The target was a DUF3310 domain protein, or possibly a single domain of it. Its binding site was a largely helical surface with both hydrophobic and charged side chains, and the binder was an antibody Fv.

Target sequence: MEVANTNNRKQIGGSHYEKMTIEPIDFITSNNMGFCEGNIIKYICRYKDKNGGEDLKKAKWYIDFLIKAYE

Starting antibody: VH: EVQLVQSGAEVKKPGSSVKVSCKASGGSFRNYASSWVRQAPGQGLEWMGAIIPRLGTTNYAQKFQGRVTITADESTSTAYMELSSLRSEDTAVYYCARMDFRMDGFDYWGQGTLVTVSS VL: NFMLTQPHSVSESPGKTVTISCTRSSGNILDRYVQWYQQRPGSAPTTVIYEDDKRPSGVPDRFSGSIDSSSNSASLTISGLKTEDEADYYCQSLDFDRWELVFGGGTKLTVL

Predicted structure:
């Protein structure tokens, strides 16, 4: 049985997300990544600890938005 | 230090267009999204749209779709907002603002540009 | 499609604490981060809270943000009120379904 609701997902108050070993913001800024790429990485790194499938849909939206620039 | 400096005030006639500029300095231009927000006299803030300068891609508020055009010039770190078919209710202060991936909003604001539409 | 509702005005004395509410009409306030902006008369807005409860550099710690999921609302709390805090305050969140930024109607804070 998979536990979908961990302590990390129960934390309330926007700044209480658990820190990662390499913070996504440091990875994104150190590599000079753009607005869409930063959002994609943010949601990919947080979906298990926050909104699950909804965060994956948000990451997908930014991927689709990037794809538009190449059409 | 990040700064957003906008073009000066404009007076326009109904039916015409206005183009406001927003020059960014003190930080990366291409890695952020640039937004436009307006405020009619005595009223609240209203989001108009945004551009990602590196990509040229835009997203507009439904209310302004078809009348607003947002563009960016990476070589001058300048974003532009053009509003067409002006009406008296378009009289407002127009702000540019910078969006960062960290937040669903703005970290820096321009000083504002008053656009007055009168006959 | 949602709205953010704020009181039209609040007032309080210098040195006291005020709380400005921001209630989301539909969907969950927790879906997206809430930002707060301060706009003094004749000036551009400035960001005082982002990501629900974080302060940009230079914003005093007497400014704080919070979320109450049971009332589907965000709050801006300003303690130790100073006359310079007299301003309009706007909350803002992202409507992701349309990808449009939504502002609350604004609250005029008077420091008496």
């Amino acid at each position: 049985m998979e536990v979908a609701n961990t302590n990390n997902r129960k934390q309330i108050g926007g700044s209480h997300y658990e820190k990662m070993t390499i913070e996504p913001i440091d990875f994104i800024t150190s590599n000079n990544m753009g607005f869409c790429e930063g959002n994609i990485i943010k949601y990919i790194c947080r979906y298990k600890d926050k909104n699950g499938g909804e965060d994956l849909k948000k990451a997908k939206w930014y991927i689709d938005f990037l794809i538009k620039a190449y059409e | 230090e990040v700064q957003l400096v906008q073009s000066g005030a404009e007076v326009k006639k109904p039916g015409s267009s206005v183009k406001v500029s927003c020059k960014a300095s003190g930080g990366s231009f291409r890695n952020y999204a640039s937004s436009w927000v307006r405020q009619a006299p005595g009223q609240g803030l209203e989001w108009m749209g945004a551009i990602i300068p590196r990509l040229g891609t835009t997203n507009y508020a439904q209310k302004f779709q078809g009348r607003v055009t947002i563009t960016a010039d990476e070589s001058t770190s300048t974003a532009y907002m053009e509003l067409s078919s002006l009406r008296s209710e378009d009289t407002a202060v127009y702000y540019c603002a910078r969006m960062d991936f960290r937040m669903d909003g703005f970290d820096y604001w321009g000083q504002g540009t008053l656009v007055t539409v009168s006959s | 499609n949602f709205m953010l509702t704020q009181p039209h005005s609040v007032s309080e004395s210098p040195g006291k604490t005020v709380t400005i509410s921001c209630t989301r009409s539909s969907g969950n306030i927790l879906d997206r981060y809430v930002q707060w902006y301060q706009q003094r008369p004749g000036s551009a807005p400035t960001t005082v809270i982002y990501e629900d409860d974080k302060r940009p550099s230079g914003v005093p710690d007497r400014f704080s943000g919070s979320i109450d999921s049971s009332s589907n609302s965000a709050s801006l709390t300003i303690s130790g009120l100073k006359t310079e805090d007299e301003a309009d305050y706007y909350c803002q969140s992202l409507d992701f379904d349309r990808w449009e930024l939504v502002f609350g109607g604004g609250t005029k804070l008077t420091v008496l």

HC and LC mark the antibody's heavy and light chains, numbered sequentially along each chain. All structures and outcomes here were computed, and none was measured in an experiment. Each candidate was made from the best design so far, the parent, and compared with it.

The first candidate changed LC Tyr33 to Asp, and predicted affinity improved. The tyrosine, in CDR-L1, had only grazed target Gly14, Arg46 and Lys50, whereas the aspartate formed a salt bridge with Arg46. A negative charge probably suited this basic patch, although the pose also shifted and LC Arg32 lost its hydrogen bond to target Tyr43. This candidate became the parent.

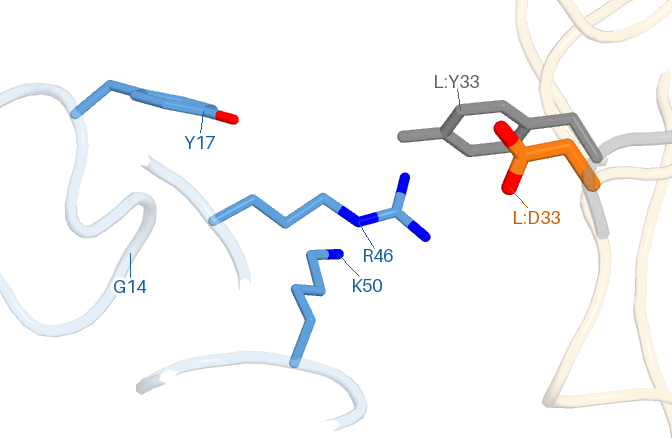
LC Tyr33 to Asp, with the old side chain in gray, the new one in orange, and target Gly14, Tyr17, Arg46 and Lys50 in blue. Dashes in these pictures mark polar contacts in a single prediction; some don't hold up in repeat predictions, and the text doesn't count them.

HC Tyr32 to Trp with LC Phe96 to Glu was predicted to reduce affinity relative to the parent. Either aromatic at HC position 32 merely brushed target Phe35. In CDR-L3, the phenylalanine had rested against target Lys58 and Tyr62; glutamate gave that up and put a negative charge near target Glu54. That looked the likelier cause, though neither mutation was tested alone.

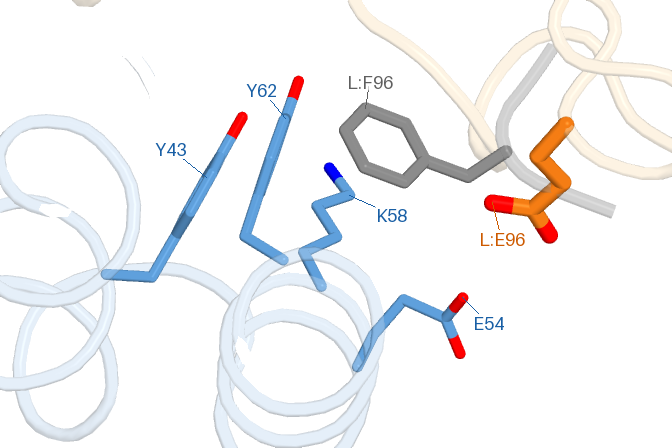
LC Phe96 to Glu, shown with target Tyr43, Glu54, Lys58 and Tyr62.

With HC Ala33 to Tyr, the next candidate underperformed the parent in the predictions. Both residues at this CDR-H1 position lay against target Phe35, but with tyrosine, HC Ile52 lost its packing against target Phe65, and HC Phe101 against target Asn39. LC Arg32 regained its hydrogen bond, yet the bulky ring may have unsettled a fit that suited alanine.

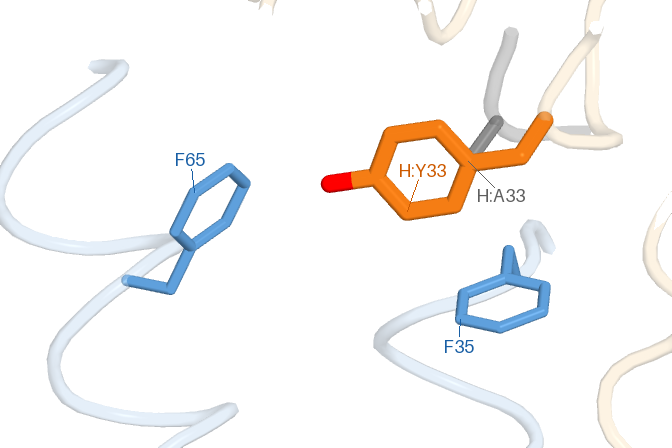
HC Ala33 to Tyr, shown with target Phe35 and Phe65.

For the candidate carrying HC Ser28 to Gly and HC Tyr32 to Asp, modelled binding was about level with that of the parent, which was retained. Glycine dropped a faint contact with target Asn32, and aspartate skimmed target Phe35 as tyrosine had. Both CDR-H1 positions seemed peripheral, and even the loss of HC Asn31's hydrogen bond to target Asn32 carried no evident net cost.

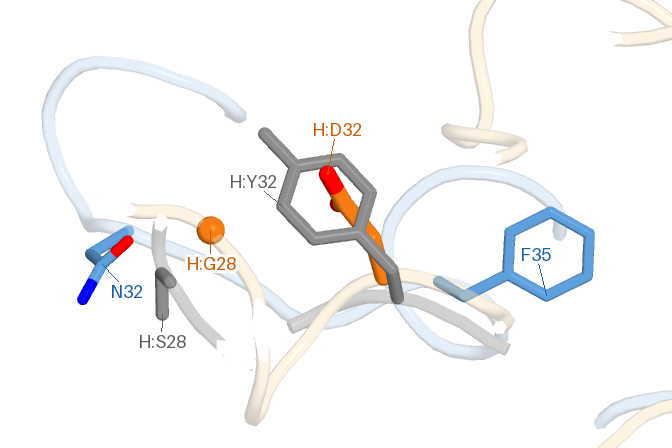
HC Ser28 to Gly and HC Tyr32 to Asp, shown with target Asn32 and Phe35.

With LC Phe96 to Tyr and LC Trp99 to Tyr in place, the antibody was expected to bind far worse. In the parent, these CDR-L3 rings together covered target Phe35, Lys58, Trp61 and Tyr62, and the tryptophan hydrogen-bonded to Tyr62. The candidate could not be placed reliably on the target, so its contacts offered no explanation. Simply keeping both positions aromatic was apparently not enough.

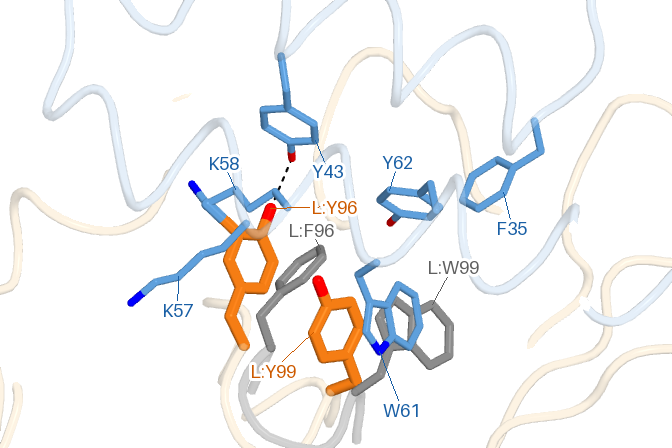
LC Phe96 to Tyr and LC Trp99 to Tyr, shown with target residues including Phe35, Lys58, Trp61 and Tyr62.

After HC Ser28 to Thr and LC Trp99 to Phe, predicted affinity fell. Threonine, like serine, made only glancing contact with target Asn32. Phenylalanine still met target Trp61 but lost Phe35 and Tyr62, including the hydrogen bond. Its smaller ring and lack of a hydrogen-bond donor offered a plausible reason, though the pairing left that unproven.

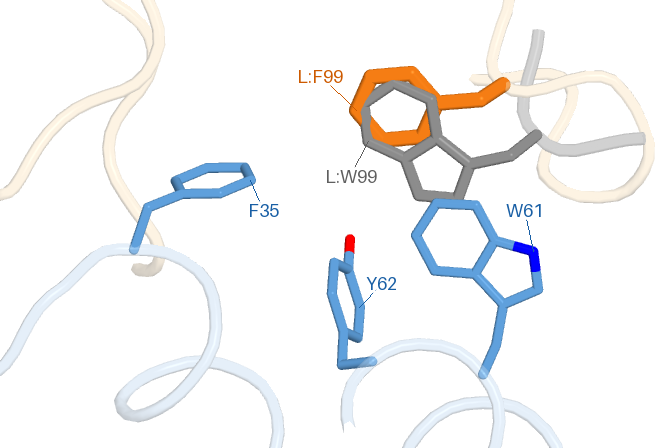
LC Trp99 to Phe, shown with target Phe35, Trp61 and Tyr62.

HC Phe101 to Glu was predicted to reduce affinity sharply. This CDR-H3 ring had nestled among target Ile25, Ile28, Thr29, Gly38 and Asn39, with a backbone hydrogen bond to Lys42. No trustworthy pose emerged for the mutant, but burying a carboxylate in such a largely nonpolar spot would probably be costly.

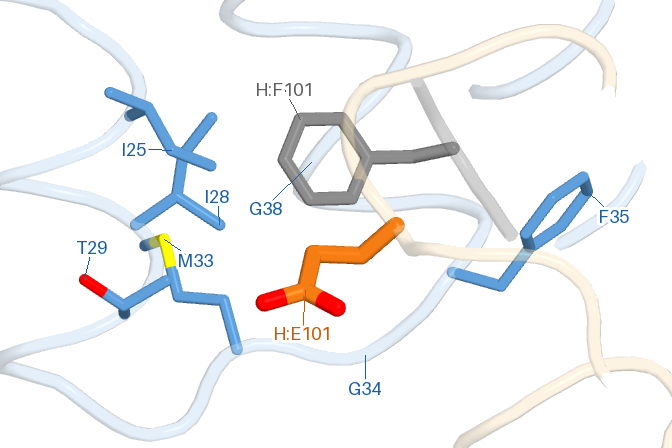
HC Phe101 to Glu, shown with target residues including Ile25, Ile28, Thr29 and Gly38.

The combination of HC Thr57 to Asn and LC Trp99 to Arg ranked far below the parent. The CDR-H2 threonine had sat against target Phe65 and Ala69, and the tryptophan among the target's aromatic rings. The new pose was too uncertain to interpret. A charged arginine may have been a poor substitute for the indole, but the asparagine could also have contributed.

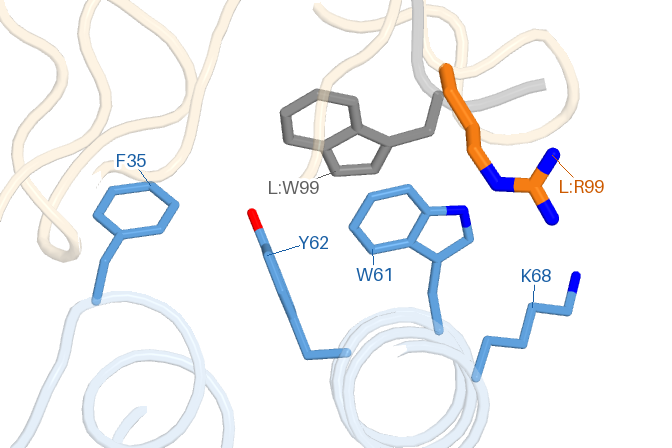
LC Trp99 to Arg, shown with target Phe35, Trp61, Tyr62 and Lys68.

For the HC Asn59 to Trp candidate, computed binding was roughly on par with the parent's. The CDR-H2 asparagine had made no lasting contact, while tryptophan reached target Phe65. Meanwhile, HC Asn31 lost its packing against target Asn32. The added contact brought no clear benefit, and the mutation was not kept.

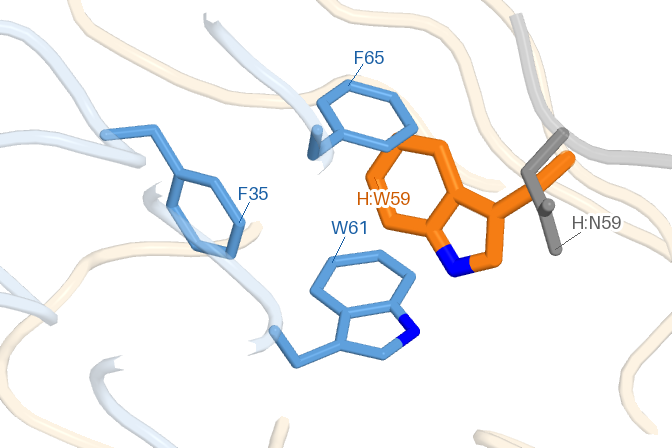
HC Asn59 to Trp, shown with target Phe35, Trp61 and Phe65.

With HC Phe101 to Asn and HC Arg102 to Phe in place, the antibody was expected to bind worse. In effect, the ring moved one position along CDR-H3. Asparagine hydrogen-bonded to the backbone of target Met33 and touched Phe35, while the new phenylalanine, replacing a loosely engaged arginine, lay against target Pro24, Ile25, Ile28 and Lys42. These contacts apparently did not make up for the original ring's fit and HC Asn31's lost contacts with target Asn32.

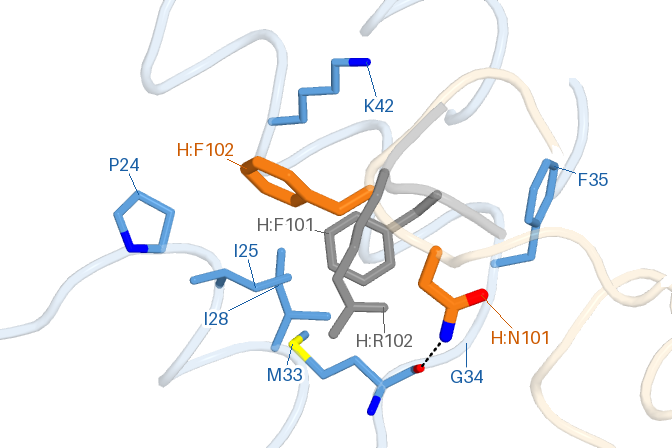
HC Phe101 to Asn and HC Arg102 to Phe, shown with target residues including Ile25, Ile28, Met33, Phe35 and Lys42.

Following HC Ile52 to Leu and HC Met99 to Tyr, predicted affinity declined. Leucine in CDR-H2 still met target Phe35 and Phe65, and tyrosine in CDR-H3 still met Phe35, so the direct contacts did not explain it. The altered shapes may have disturbed their neighbours, since HC Leu55 lost its packing against target Ala69, and HC Phe101 against target Thr29.

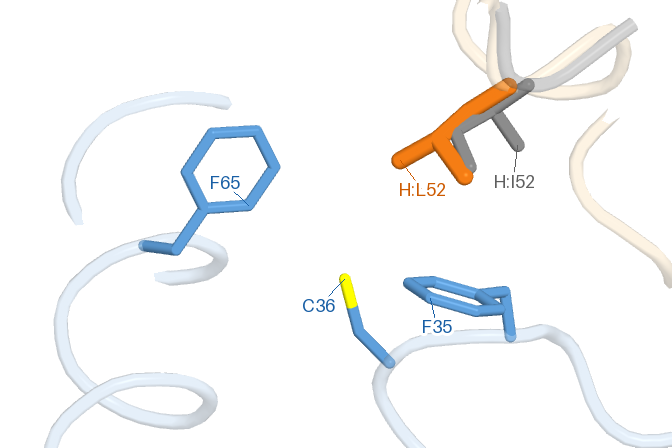
HC Ile52 to Leu, with the old binder laid onto the new pose beside target Phe35, Cys36 and Phe65.

LC Leu30 to Thr with LC Asp31 to Glu was predicted to enhance affinity. Where leucine had hardly reached target Asn51, threonine made a backbone hydrogen bond to it. Glutamate kept the aspartate's backbone hydrogen bond to target Lys58 and added packing against Glu54, despite their like charges. A better-seated CDR-L1 may have outweighed that repulsion, and both mutations passed into the new parent.

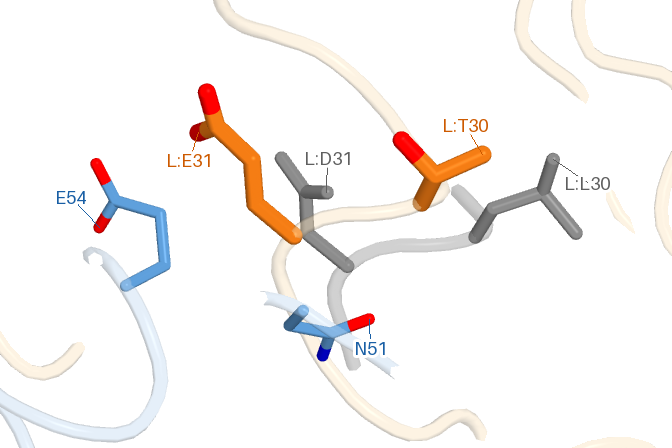
LC Leu30 to Thr and LC Asp31 to Glu, shown with target Asn51 and Glu54.

The pairing of HC Thr57 to Val and LC Asp33 to Thr trailed this parent by a wide margin in the predictions. Valine kept the contacts with target Phe65 and Ala69 and added Lys68. The LC aspartate had by now been bridging both target Arg46 and Lys50, while its replacement held no stable contact. Losing those salt bridges seemed the likeliest cause, although hydrogen bonds to target Tyr43 and Asn51 also vanished and valine was never tested alone.

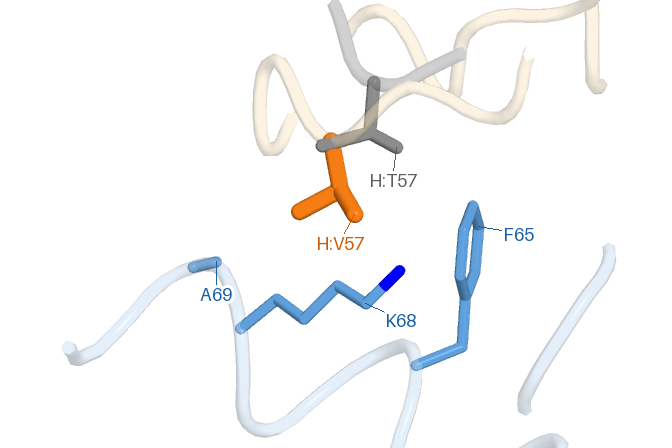
HC Thr57 to Val, shown with target Phe65, Lys68 and Ala69.

For the candidate with LC Thr30 to Ser and LC Arg32 to Asn, modelled binding was stronger than the parent's. Serine preserved the backbone hydrogen bond to target Asn51. Asparagine gave up the arginine's salt bridge with target Glu54 and only brushed Lys58, but LC Glu51 gained a salt bridge with target Lys50, and LC Phe96 settled against target Tyr43. Removing a long cation near the target's lysines may have helped its neighbours fit, though the two mutations were not separated. Both were carried forward.

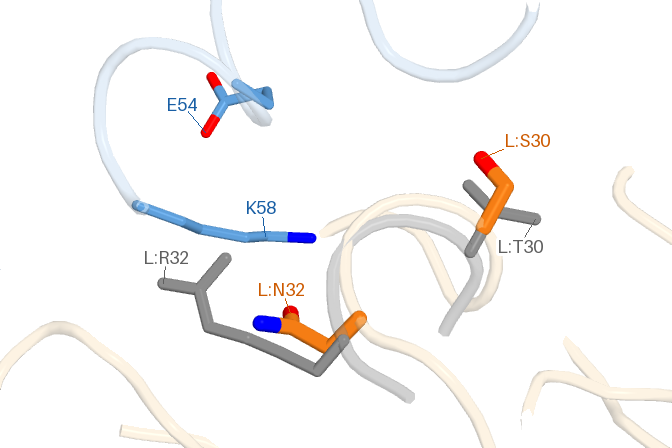
LC Thr30 to Ser and LC Arg32 to Asn, shown with target Glu54 and Lys58.

With HC Thr57 to Ser in place, the antibody was expected to bind about as well as the parent, which stayed unchanged. Serine kept the contact with target Phe65 but lost Ala69, while HC Leu55 picked up target Phe65. The threonine's methyl group seemed dispensable.

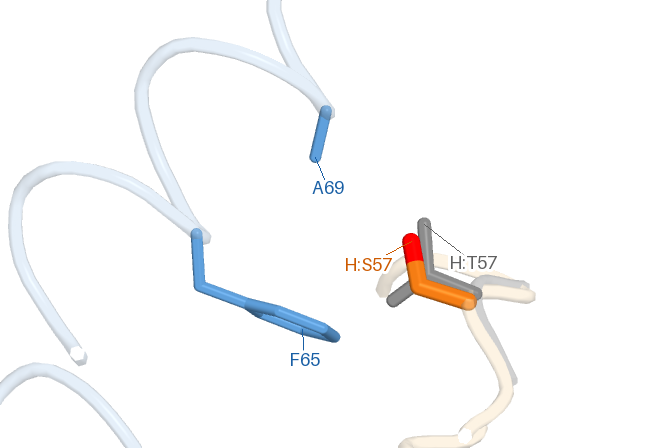
HC Thr57 to Ser, shown with target Phe65 and Ala69.

After LC Arg55 to His, predicted affinity was essentially unchanged. Neither residue at this CDR-L2 position engaged the target consistently, which probably explained the indifference. The parent was retained.

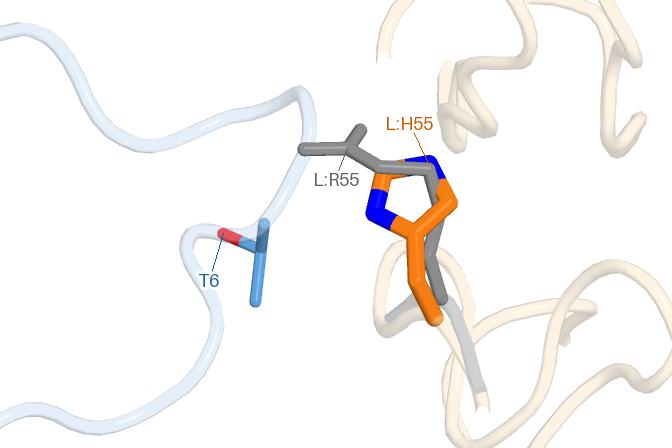
LC Arg55 to His, shown with target Thr6.

The best design overall therefore carried LC Leu30 to Ser, Asp31 to Glu, Arg32 to Asn and Tyr33 to Asp, all in CDR-L1. It ranked far above the starting antibody, and its interface was predicted with confidence.

Best design: VH: EVQLVQSGAEVKKPGSSVKVSCKASGGSFRNYASSWVRQAPGQGLEWMGAIIPRLGTTNYAQKFQGRVTITADESTSTAYMELSSLRSEDTAVYYCARMDFRMDGFDYWGQGTLVTVSS VL: NFMLTQPHSVSESPGKTVTISCTRSSGNISENDVQWYQQRPGSAPTTVIYEDDKRPSGVPDRFSGSIDSSSNSASLTISGLKTEDEADYYCQSLDFDRWELVFGGGTKLTVL

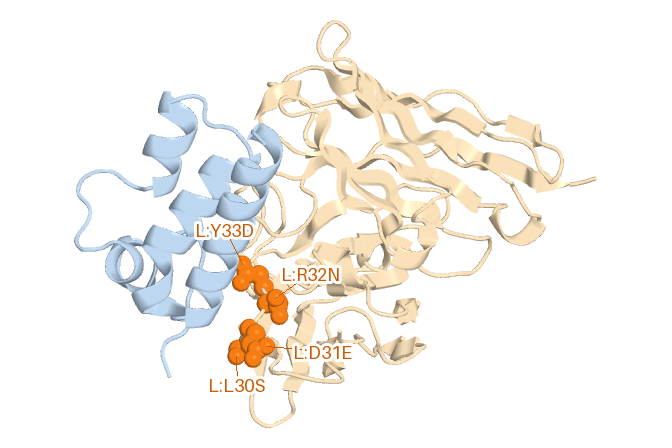
The whole final complex, with the target in pale blue, the antibody in pale orange and the side chains that differ from the start as orange spheres.

Taken together, the predictions favored aromatic anchors on this target: HC Phe101 against target Ile25 and Ile28, LC Trp99 among target Phe35, Trp61 and Tyr62, and LC Phe96 beside target Lys58 and Tyr62. Around target Phe35, they preferred a small HC Ala33 and the original pairing of HC Ile52 and Met99, while threonine or serine served at HC position 57.

They also favored acidic side chains facing target Arg46 and Lys50. LC Asp33 had the most direct support, and LC Glu51 and Asp52 joined it in the final model. Nearby, the best combination placed small polar residues at LC positions 30 and 32 on either side of a glutamate. The changes to avoid, by these predictions, were charges at the aromatic anchors, a smaller ring at LC position 99, a bulky ring at HC position 33 and loss of the acid at LC position 33, though several of those lessons rested on paired mutations.